Scientist: A tryptophan in a loop stands out at this site on the DUF7079 family protein from Thiomonas sp. FB-6.

The target sequence is: MGTALSDERREDVWEALSDAFIDNEVHYEFIARRIVGVPVAELKEIFFTEVAPYCGQNLLTVIPPIWAGFDRQRLVENIRAMQARGRRCLLARWRMRCSMAFCRIHFRGIWARIEAELGKKMAAPYAEHSPDG

The starting antibody Fv is: VH: DVQLQESGPSLVKPSQTLSLTCSVTGDTDLVYLWSWIRKFPGNRLEYMGYVNILGDTDYNPSLKSRISITRDTSKNQYYLDLNSVTTEDTATYYCANNHFGYWGQGTLVTVSA VL: DIVLTQSPATLSVTPGNSVSLSCRASQSVGNALHWYQQKSHESPRLLIKATSIRESGIPSRFSGSGSGTDFTLSINSVETEDFGMYFCQQLNQSPPTFGGGTKLEIK

Structure prediction before any mutation:
Amino acid sequence: MGTALSDERREDVWEALSDAFIDNEVHYEFIARRIVGVPVAELKEIFFTEVAPYCGQNLLTVIPPIWAGFDRQRLVENIRAMQARGRRCLLARWRMRCSMAFCRIHFRGIWARIEAELGKKMAAPYAEHSPDG
Amino acid sequence: DVQLQESGPSLVKPSQTLSLTCSVTGDTDLVYLWSWIRKFPGNRLEYMGYVNILGDTDYNPSLKSRISITRDTSKNQYYLDLNSVTTEDTATYYCANNHFGYWGQGTLVTVSA
Amino acid sequence: DIVLTQSPATLSVTPGNSVSLSCRASQSVGNALHWYQQKSHESPRLLIKATSIRESGIPSRFSGSGSGTDFTLSINSVETEDFGMYFCQQLNQSPPTFGGGTKLEIK
């Protein structure tokens, strides 16, 4: 199914991808398992433009640490708030575009490891619709 | 995996600046923040501070007036400068990554006349 | 700064027996507490993070527990390679601080 994600499914994708930004060992195979069935190109855009701009800040400081995972409710609220600010304010939109560019450069290694795990699951007989490579 | 290694002088005179380098190899694209920690004689550990990939720093207030942590990301090198050292700064100095899972081997710096 | 007090300072144990090491914080650190092992002439090795989460590659004989101000590192059936220094570290409040250590030595 190549249709737009439901709000609930998109929030599931946000939560799964946020686990790549915790202060604990990251299990890229578990992240990939939770997002299989969404086109890979769409997942890449969600990662760099929606999740990493918010969650990436955790990797830039020592305190406070996030070990077990981002709180789903706060994660969703903050991503939605950032999107809303970008729609209303040109300065916020500019700041967000700069943040996205930063994330594409500096968090590319994280995405590459998620993408590699998705590629392994696309080889499975039951893989759902996948994006073009 | 990430490998960190400290380098610099092993002997520094009082009132001088202690300058150390942390060199990082391996999966350098997964390291976003570099910390310095030191261990005094008698096994006391002290967190000194960090620099991140944006160049932001955060220093232990006890060292704030004397410490500088900087980076050269093109070389994957991170630097500690500690000004106006005394014999009380004699310690083994370590660099570590952003979640403290990887530490360098440590380098002993002795401050002595 | 949050002061971490480790006890005992030295703990002697016969290999095969179990031990518990204590870390007490001067104020609550929630669950933001790590445990490290450091052997002679080596760098610290992260064992436990967030009170109870074992780092990858750490044997299951190591476990952590506690909350707030009182924390314990437990080692079931101590092995000869376990002897050395053990430090706790809090990450709840800047600056991060370490305990004074417990030396685990052969009885």
């Amino acid at each position: 199914m190549g249709t737009a994600l439901s709000d609930e499914r998109r929030e599931d994708v946000w939560e799964a991808l946020s686990d790549a930004f915790i202060d604990n060992e990251v299990h890229y195979e578990f992240i990939a398992r939770r997002i299989v069935g969404v086109p890979v190109a769409e997942l890449k855009e969600i990662f760099f433009t929606e999740v990493a701009p918010y969650c990436g800040q955790n990797l830039l400081t020592v305190i406070p640490p996030i070990w077990a995972g981002f709180d789903r409710q706060r994660l969703v609220e903050n991503i939605r708030a950032m999107q809303a600010r970008g729609r209303r304010c040109l300065l916020a939109r500019w700041r967000m575009r700069c943040s996205m560019a930063f994330c594409r450069i500096h968090f590319r290694g994280i995405w590459a490891r998620i993408e590699a795990e998705l590629g392994k699951k696309m080889a499975a007989p039951y893989a759902e619709h996948s994006p073009d490579g | 995996d990430v490998q960190l290694q400290e380098s610099g002088p092993s002997l520094v005179k009082p009132s001088q600046t202690l300058s150390l380098t942390c060199s990082v190899t391996g999966d350098t694209d997964l390291v976003y923040l570099w910390s310095w920690i030191r261990k005094f004689p008698g096994n006391r550990l002290e967190y000194m501070g960090y620099v991140n990939i944006l160049g932001d720093t955060d220093y232990n207030p006890s060292l704030k007036s004397r410490i500088s942590i900087t980076r050269d990301t093109s070389k994957n090198q991170y630097y500690l400068d500690l000004n106006s050292v005394t014999t009380e700064d004699t310690a083994t100095y370590y660099c570590a990554n952003n979640h403290f899972g990887y530490w360098g081997q440590g380098t002993l710096v002795t401050v002595s006349a | 700064d949050i002061v971490l007090t480790q006890s005992p300072a030295t703990l002697s144990v016969t290999p095969g027996n179990s031990v518990s090491l204590s870390c007490r914080a001067s104020q609550s650190v929630g669950n933001a507490l790590h445990w490290y092992q450091q052997k002679s002439h080596e760098s610290p090795r992260l064992l436990i993070k967030a009170t109870s989460i074992r780092e990858s590659g750490i044997p299951s004989r190591f476990s952590g527990s506690g909350s707030g101000t009182d924390f314990t590192l437990s080692i079931n059936s101590v092995e000869t390679e376990d002897f050395g220094m053990y430090f706790c570290q809090q990450l709840n409040q800047s600056p991060p601080t370490f305990g004074g250590g417990t030396k685990l030595e052969i009885k």

Colleague: That tryptophan is W67. Antibody residues carry a VH or VL label, numbered sequentially along each chain, and unlabelled residues are the target's. All structures and binding effects here are computed predictions, with no laboratory measurement behind them.

Scientist: What happens with VH N52D plus VL L91Y? VH N52, in CDR-H2, touches L60 and hydrogen-bonds to its backbone, while VL L91, in CDR-L3, rests against I63 and P65.

Colleague: Predicted affinity falls sharply, so the starting design remains our baseline. The mutant cannot be placed reliably on the target, which leaves no new contacts to interpret, and neither mutation can be blamed alone.

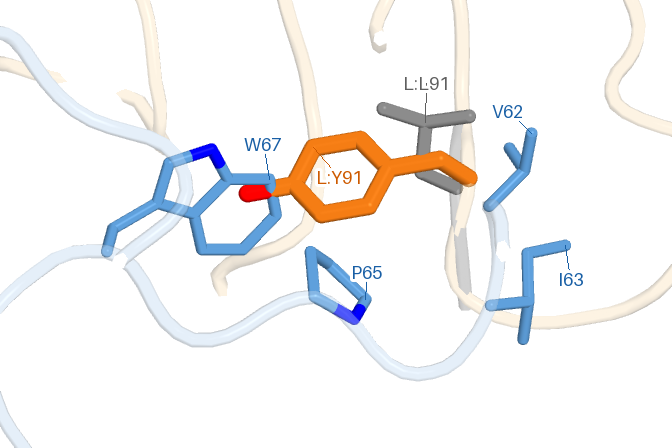
VL L91Y is overlaid on the starting pose, with the old side chain gray, the new one orange, and target V62, I63, P65 and W67 blue. Dashes in these pictures mark polar contacts in a single prediction; some don't hold up in repeat predictions, and the text doesn't count them.

Scientist: How about VL L91V with VH L30D? In CDR-H1, VH L30 lies against the helical residues I110 and R113.

Colleague: That mutant is a poorer predicted binder and is dropped. VH D30 forms a salt bridge with R113, but VH D29 loses its own, and VH Y32 leaves I110. VL V91 touches P65 and W67 but not I63, and VH H99 gains a hydrogen bond to D23. The new acid may merely displace an existing partner at the cost of hydrophobic contact, though either mutation could be responsible.

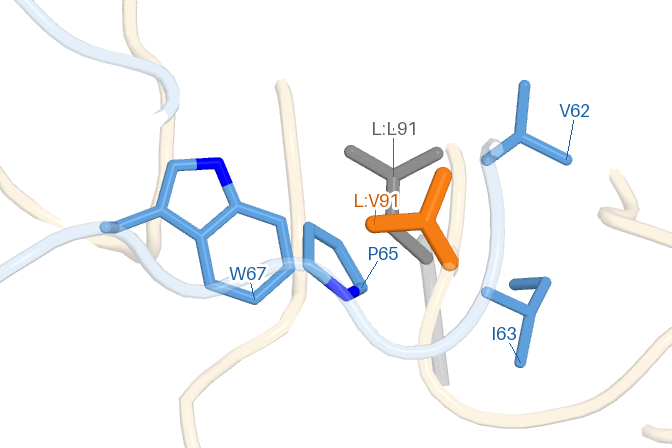
VL L91V is shown with target V62, I63, P65 and W67.

Scientist: And VL S94H? That CDR-L3 serine only grazes I63.

Colleague: It is predicted to be tolerated, with no real gain, so the serine stays. Histidine makes equally little contact, suggesting a peripheral position.

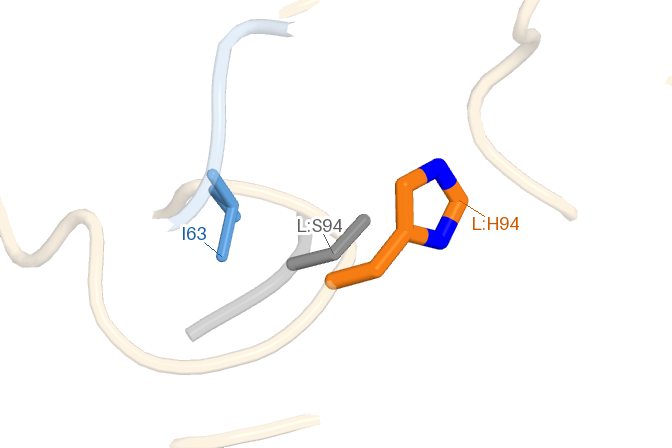
VL S94H is shown beside target I63.

Scientist: What about VH Y32V with VL L91I? The CDR-H1 tyrosine sits against L59, F107 and I110, and the leucine against I63 and P65.

Colleague: Predicted affinity falls, and the baseline holds. VH V32 keeps L59 and F107 and exchanges I110 for L60, while VH I53 and VH L54 come away from L60. VL I91 trades I63 for W67. Both branched replacements may disturb the hydrophobic fit, but their effects cannot be separated.

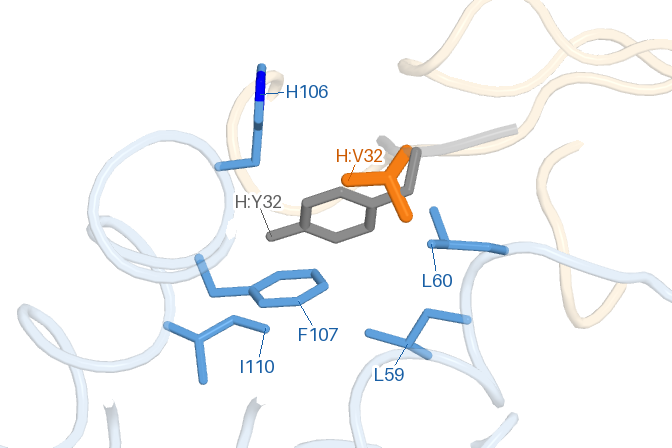
VH Y32V is shown among target L59, L60, H106, F107 and I110.

Scientist: Next is VH W34V with VL S94A. VH W34, in CDR-H1, has no consistent contact with the target, and VL S94 just brushes I63.

Colleague: This mutant is a better predicted binder, and both mutations enter the baseline. The valine still lacks a consistent contact, and the alanine still only brushes I63. The contacts don't explain the gain or show which mutation supplies it.

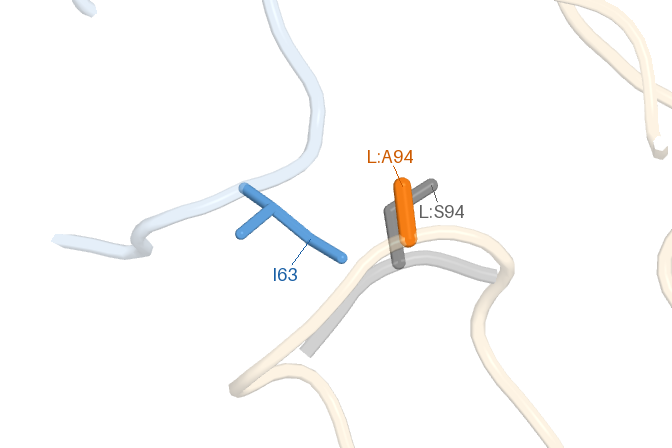
VL S94A is shown next to target I63.

Scientist: What does VH H99K do? That CDR-H3 histidine touches D23.

Colleague: Predicted affinity is essentially unchanged, so histidine is retained. Lysine also touches D23, but no salt bridge appears. Placing opposite charges near each other does not guarantee that they pair.

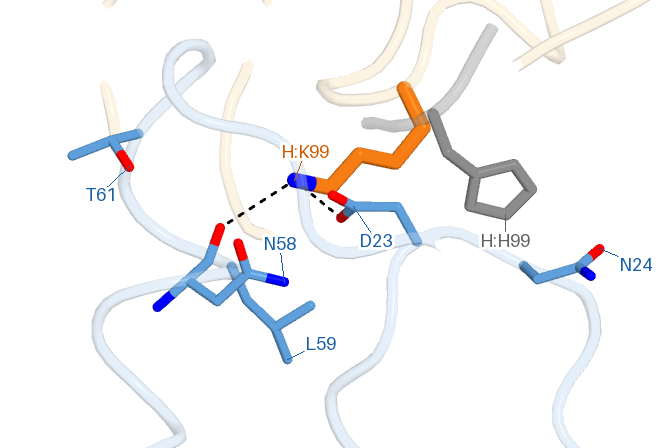
VH H99K is shown with target D23, N24, N58, L59 and T61.

Scientist: And VL L91Y by itself, replacing the leucine against I63 and P65?

Colleague: It is predicted to be damaging and is left out. The tyrosine contacts W67 and hydrogen-bonds to it, and VH H99 also reaches W67, but this position lets go of I63 and P65. Leucine's fit against those nonpolar loop residues is probably worth more than the added interactions.

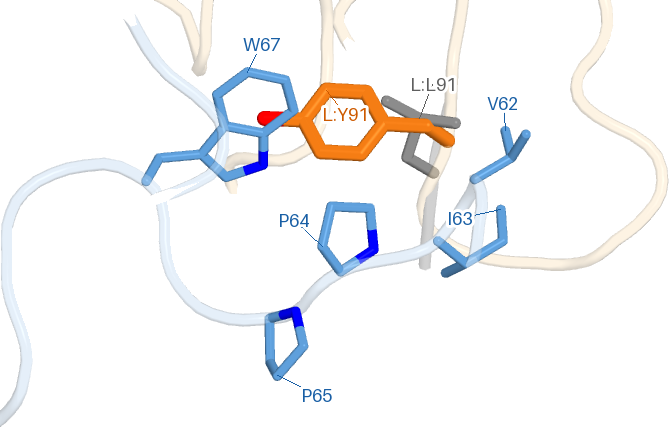
VL L91Y is shown alongside target V62, I63, P64, P65 and W67.

Scientist: How does VL N31S fare with VL A50M? VL N31, in CDR-L1, skims W67, while VL A50, in CDR-L2, sits directly against it.

Colleague: The pair gives a poorer predicted binder, so neither is kept. Serine has no stable target contact, and methionine still meets W67. The longer side chain might crowd the tryptophan, although the loss of the asparagine could also matter.

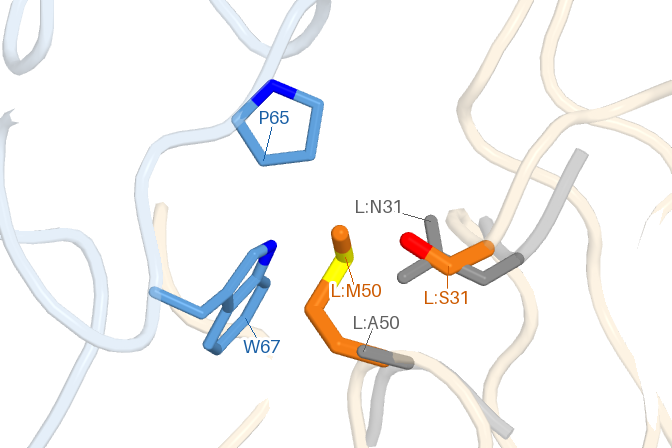
VL A50M and VL N31S are shown near target P65 and W67.

Scientist: What about VH N52T, at the asparagine that touches L60 and bonds to its backbone?

Colleague: Predicted affinity falls, and asparagine stays. Threonine touches L60 without the hydrogen bond. VH I53 and VH L54 also lose L60, and VH Y50 loses T61. That bond plausibly holds CDR-H2 where its other side chains can reach the target.

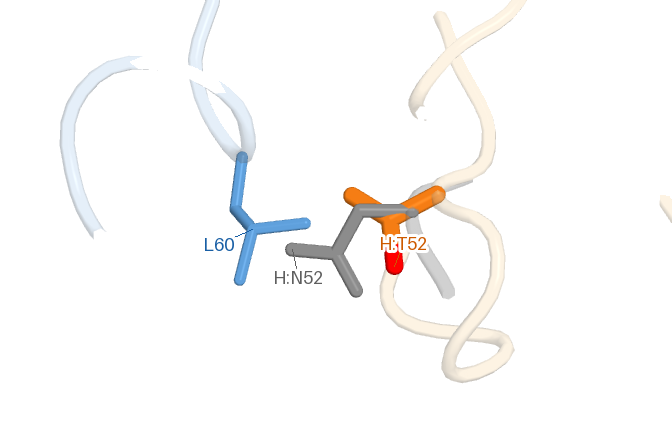
VH N52T is shown beside target L60.

Scientist: And VH Y32F, at the tyrosine against L59, F107 and I110?

Colleague: That mutation is predicted to be advantageous and joins the baseline. Phenylalanine keeps the same partners. They are all nonpolar, so removing the hydroxyl probably spares the cost of taking a polar group out of water while preserving the ring's fit.

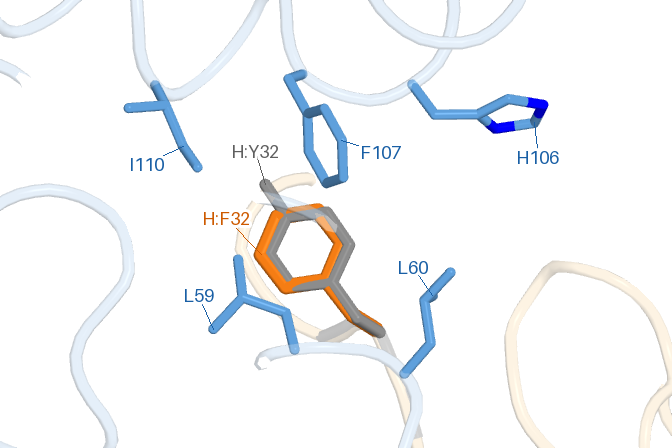
VH Y32F is shown among target L59, L60, H106, F107 and I110.

Scientist: What comes of VL A94P? The alanine hardly reaches I63.

Colleague: Predicted affinity holds about level, so alanine remains. Proline makes fuller contact with I63, but extra contact from this position apparently adds little.

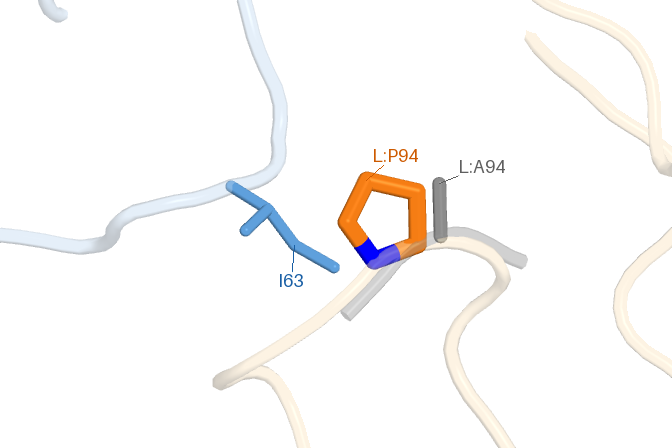
VL A94P is shown with target I63.

Scientist: How about VH L33M? That CDR-H1 leucine nestles against L60, T61 and V62.

Colleague: The mutant is a poorer predicted binder and is set aside. Methionine meets the same residues, so the contacts alone give no explanation. Its flexible, unbranched chain may fit less snugly or cost more to hold still.

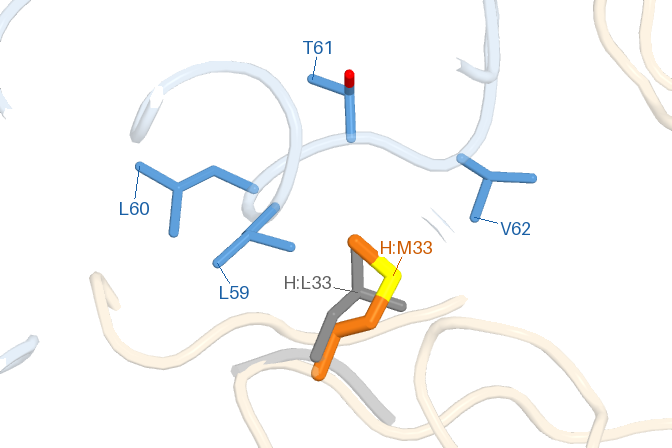
VH L33M is shown against target L59, L60, T61 and V62.

Scientist: And VL H34I? That CDR-L1 histidine lies against W67.

Colleague: Predicted affinity rises, and the mutation is carried forward. Isoleucine also contacts W67. A nonpolar side chain probably suits the tryptophan's broad ring system better here than polar histidine does.

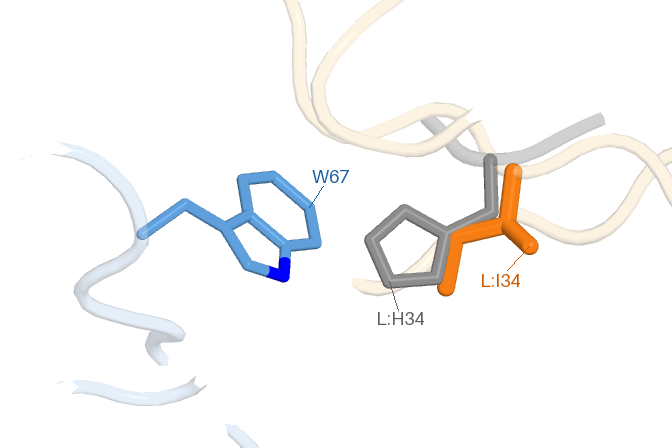
VL H34I is shown beside target W67.

Scientist: What about VH F32I, replacing the ring that meets L59, F107 and I110?

Colleague: It is predicted to be damaging, so phenylalanine stays. Isoleucine retains L59 and F107 but misses I110, as valine did. Hydrophobicity alone seems insufficient, and the reach of an aromatic ring probably matters.

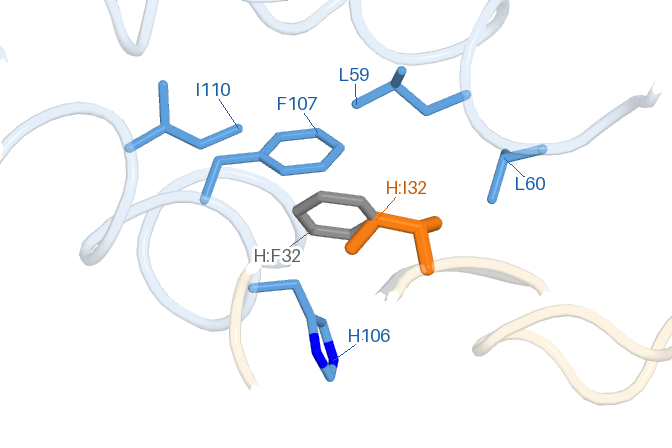
VH F32I is shown among target L59, L60, H106, F107 and I110.

Scientist: Which design comes out best overall?

Colleague: The one carrying VH Y32F, VH W34V, VL H34I and VL S94A. It is a far better predicted binder than the starting Fv, and its interface is modelled with confidence.

Its sequence is: VH: DVQLQESGPSLVKPSQTLSLTCSVTGDTDLVFLVSWIRKFPGNRLEYMGYVNILGDTDYNPSLKSRISITRDTSKNQYYLDLNSVTTEDTATYYCANNHFGYWGQGTLVTVSA VL: DIVLTQSPATLSVTPGNSVSLSCRASQSVGNALIWYQQKSHESPRLLIKATSIRESGIPSRFSGSGSGTDFTLSINSVETEDFGMYFCQQLNQAPPTFGGGTKLEIK

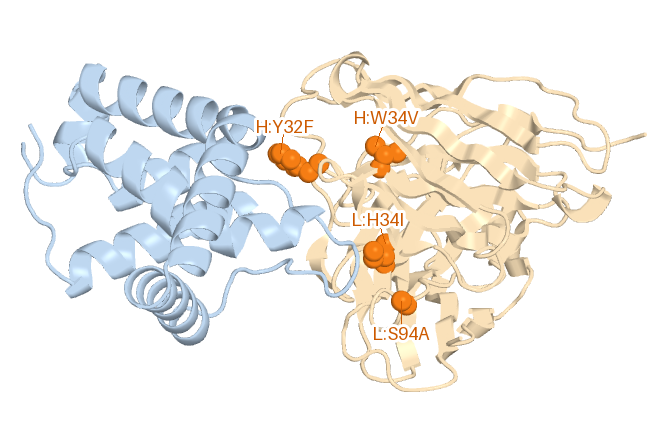
The whole final complex is shown with the target pale blue, the binder pale orange, and side chains that differ from the start as orange spheres.

Scientist: So what does this target want from a binder?

Colleague: The predictions favor closely fitted nonpolar side chains supported by polar anchors. Against L59, F107 and I110, they prefer an aromatic ring without a hydroxyl, VH F32. Along the stretch from L60 to P65, they prefer the leucines VH L33 and VL L91, with VH N52 bonding to the L60 backbone beside VH Y50, VH I53 and VH L54. Around W67, they favor nonpolar VL I34 and possibly the small size of VL A50.

The final model also has salt bridges from VH D27 and VH D29 to R113, and hydrogen bonds from VL K49 to N24 and VL S56 to E25, though no mutant tests these directly. The single mutations at VH 99 and VL 94 make little predicted difference.

The predictions argue against isoleucine at VH 32, methionine at VH 33, threonine at VH 52 and tyrosine at VL 91. Less certainly, because the evidence comes from paired mutations, they discourage another acid at VH 30 and more bulk at VL 50. Above all, they favor keeping the existing hydrophobic fit while removing polar groups that face nonpolar target surfaces.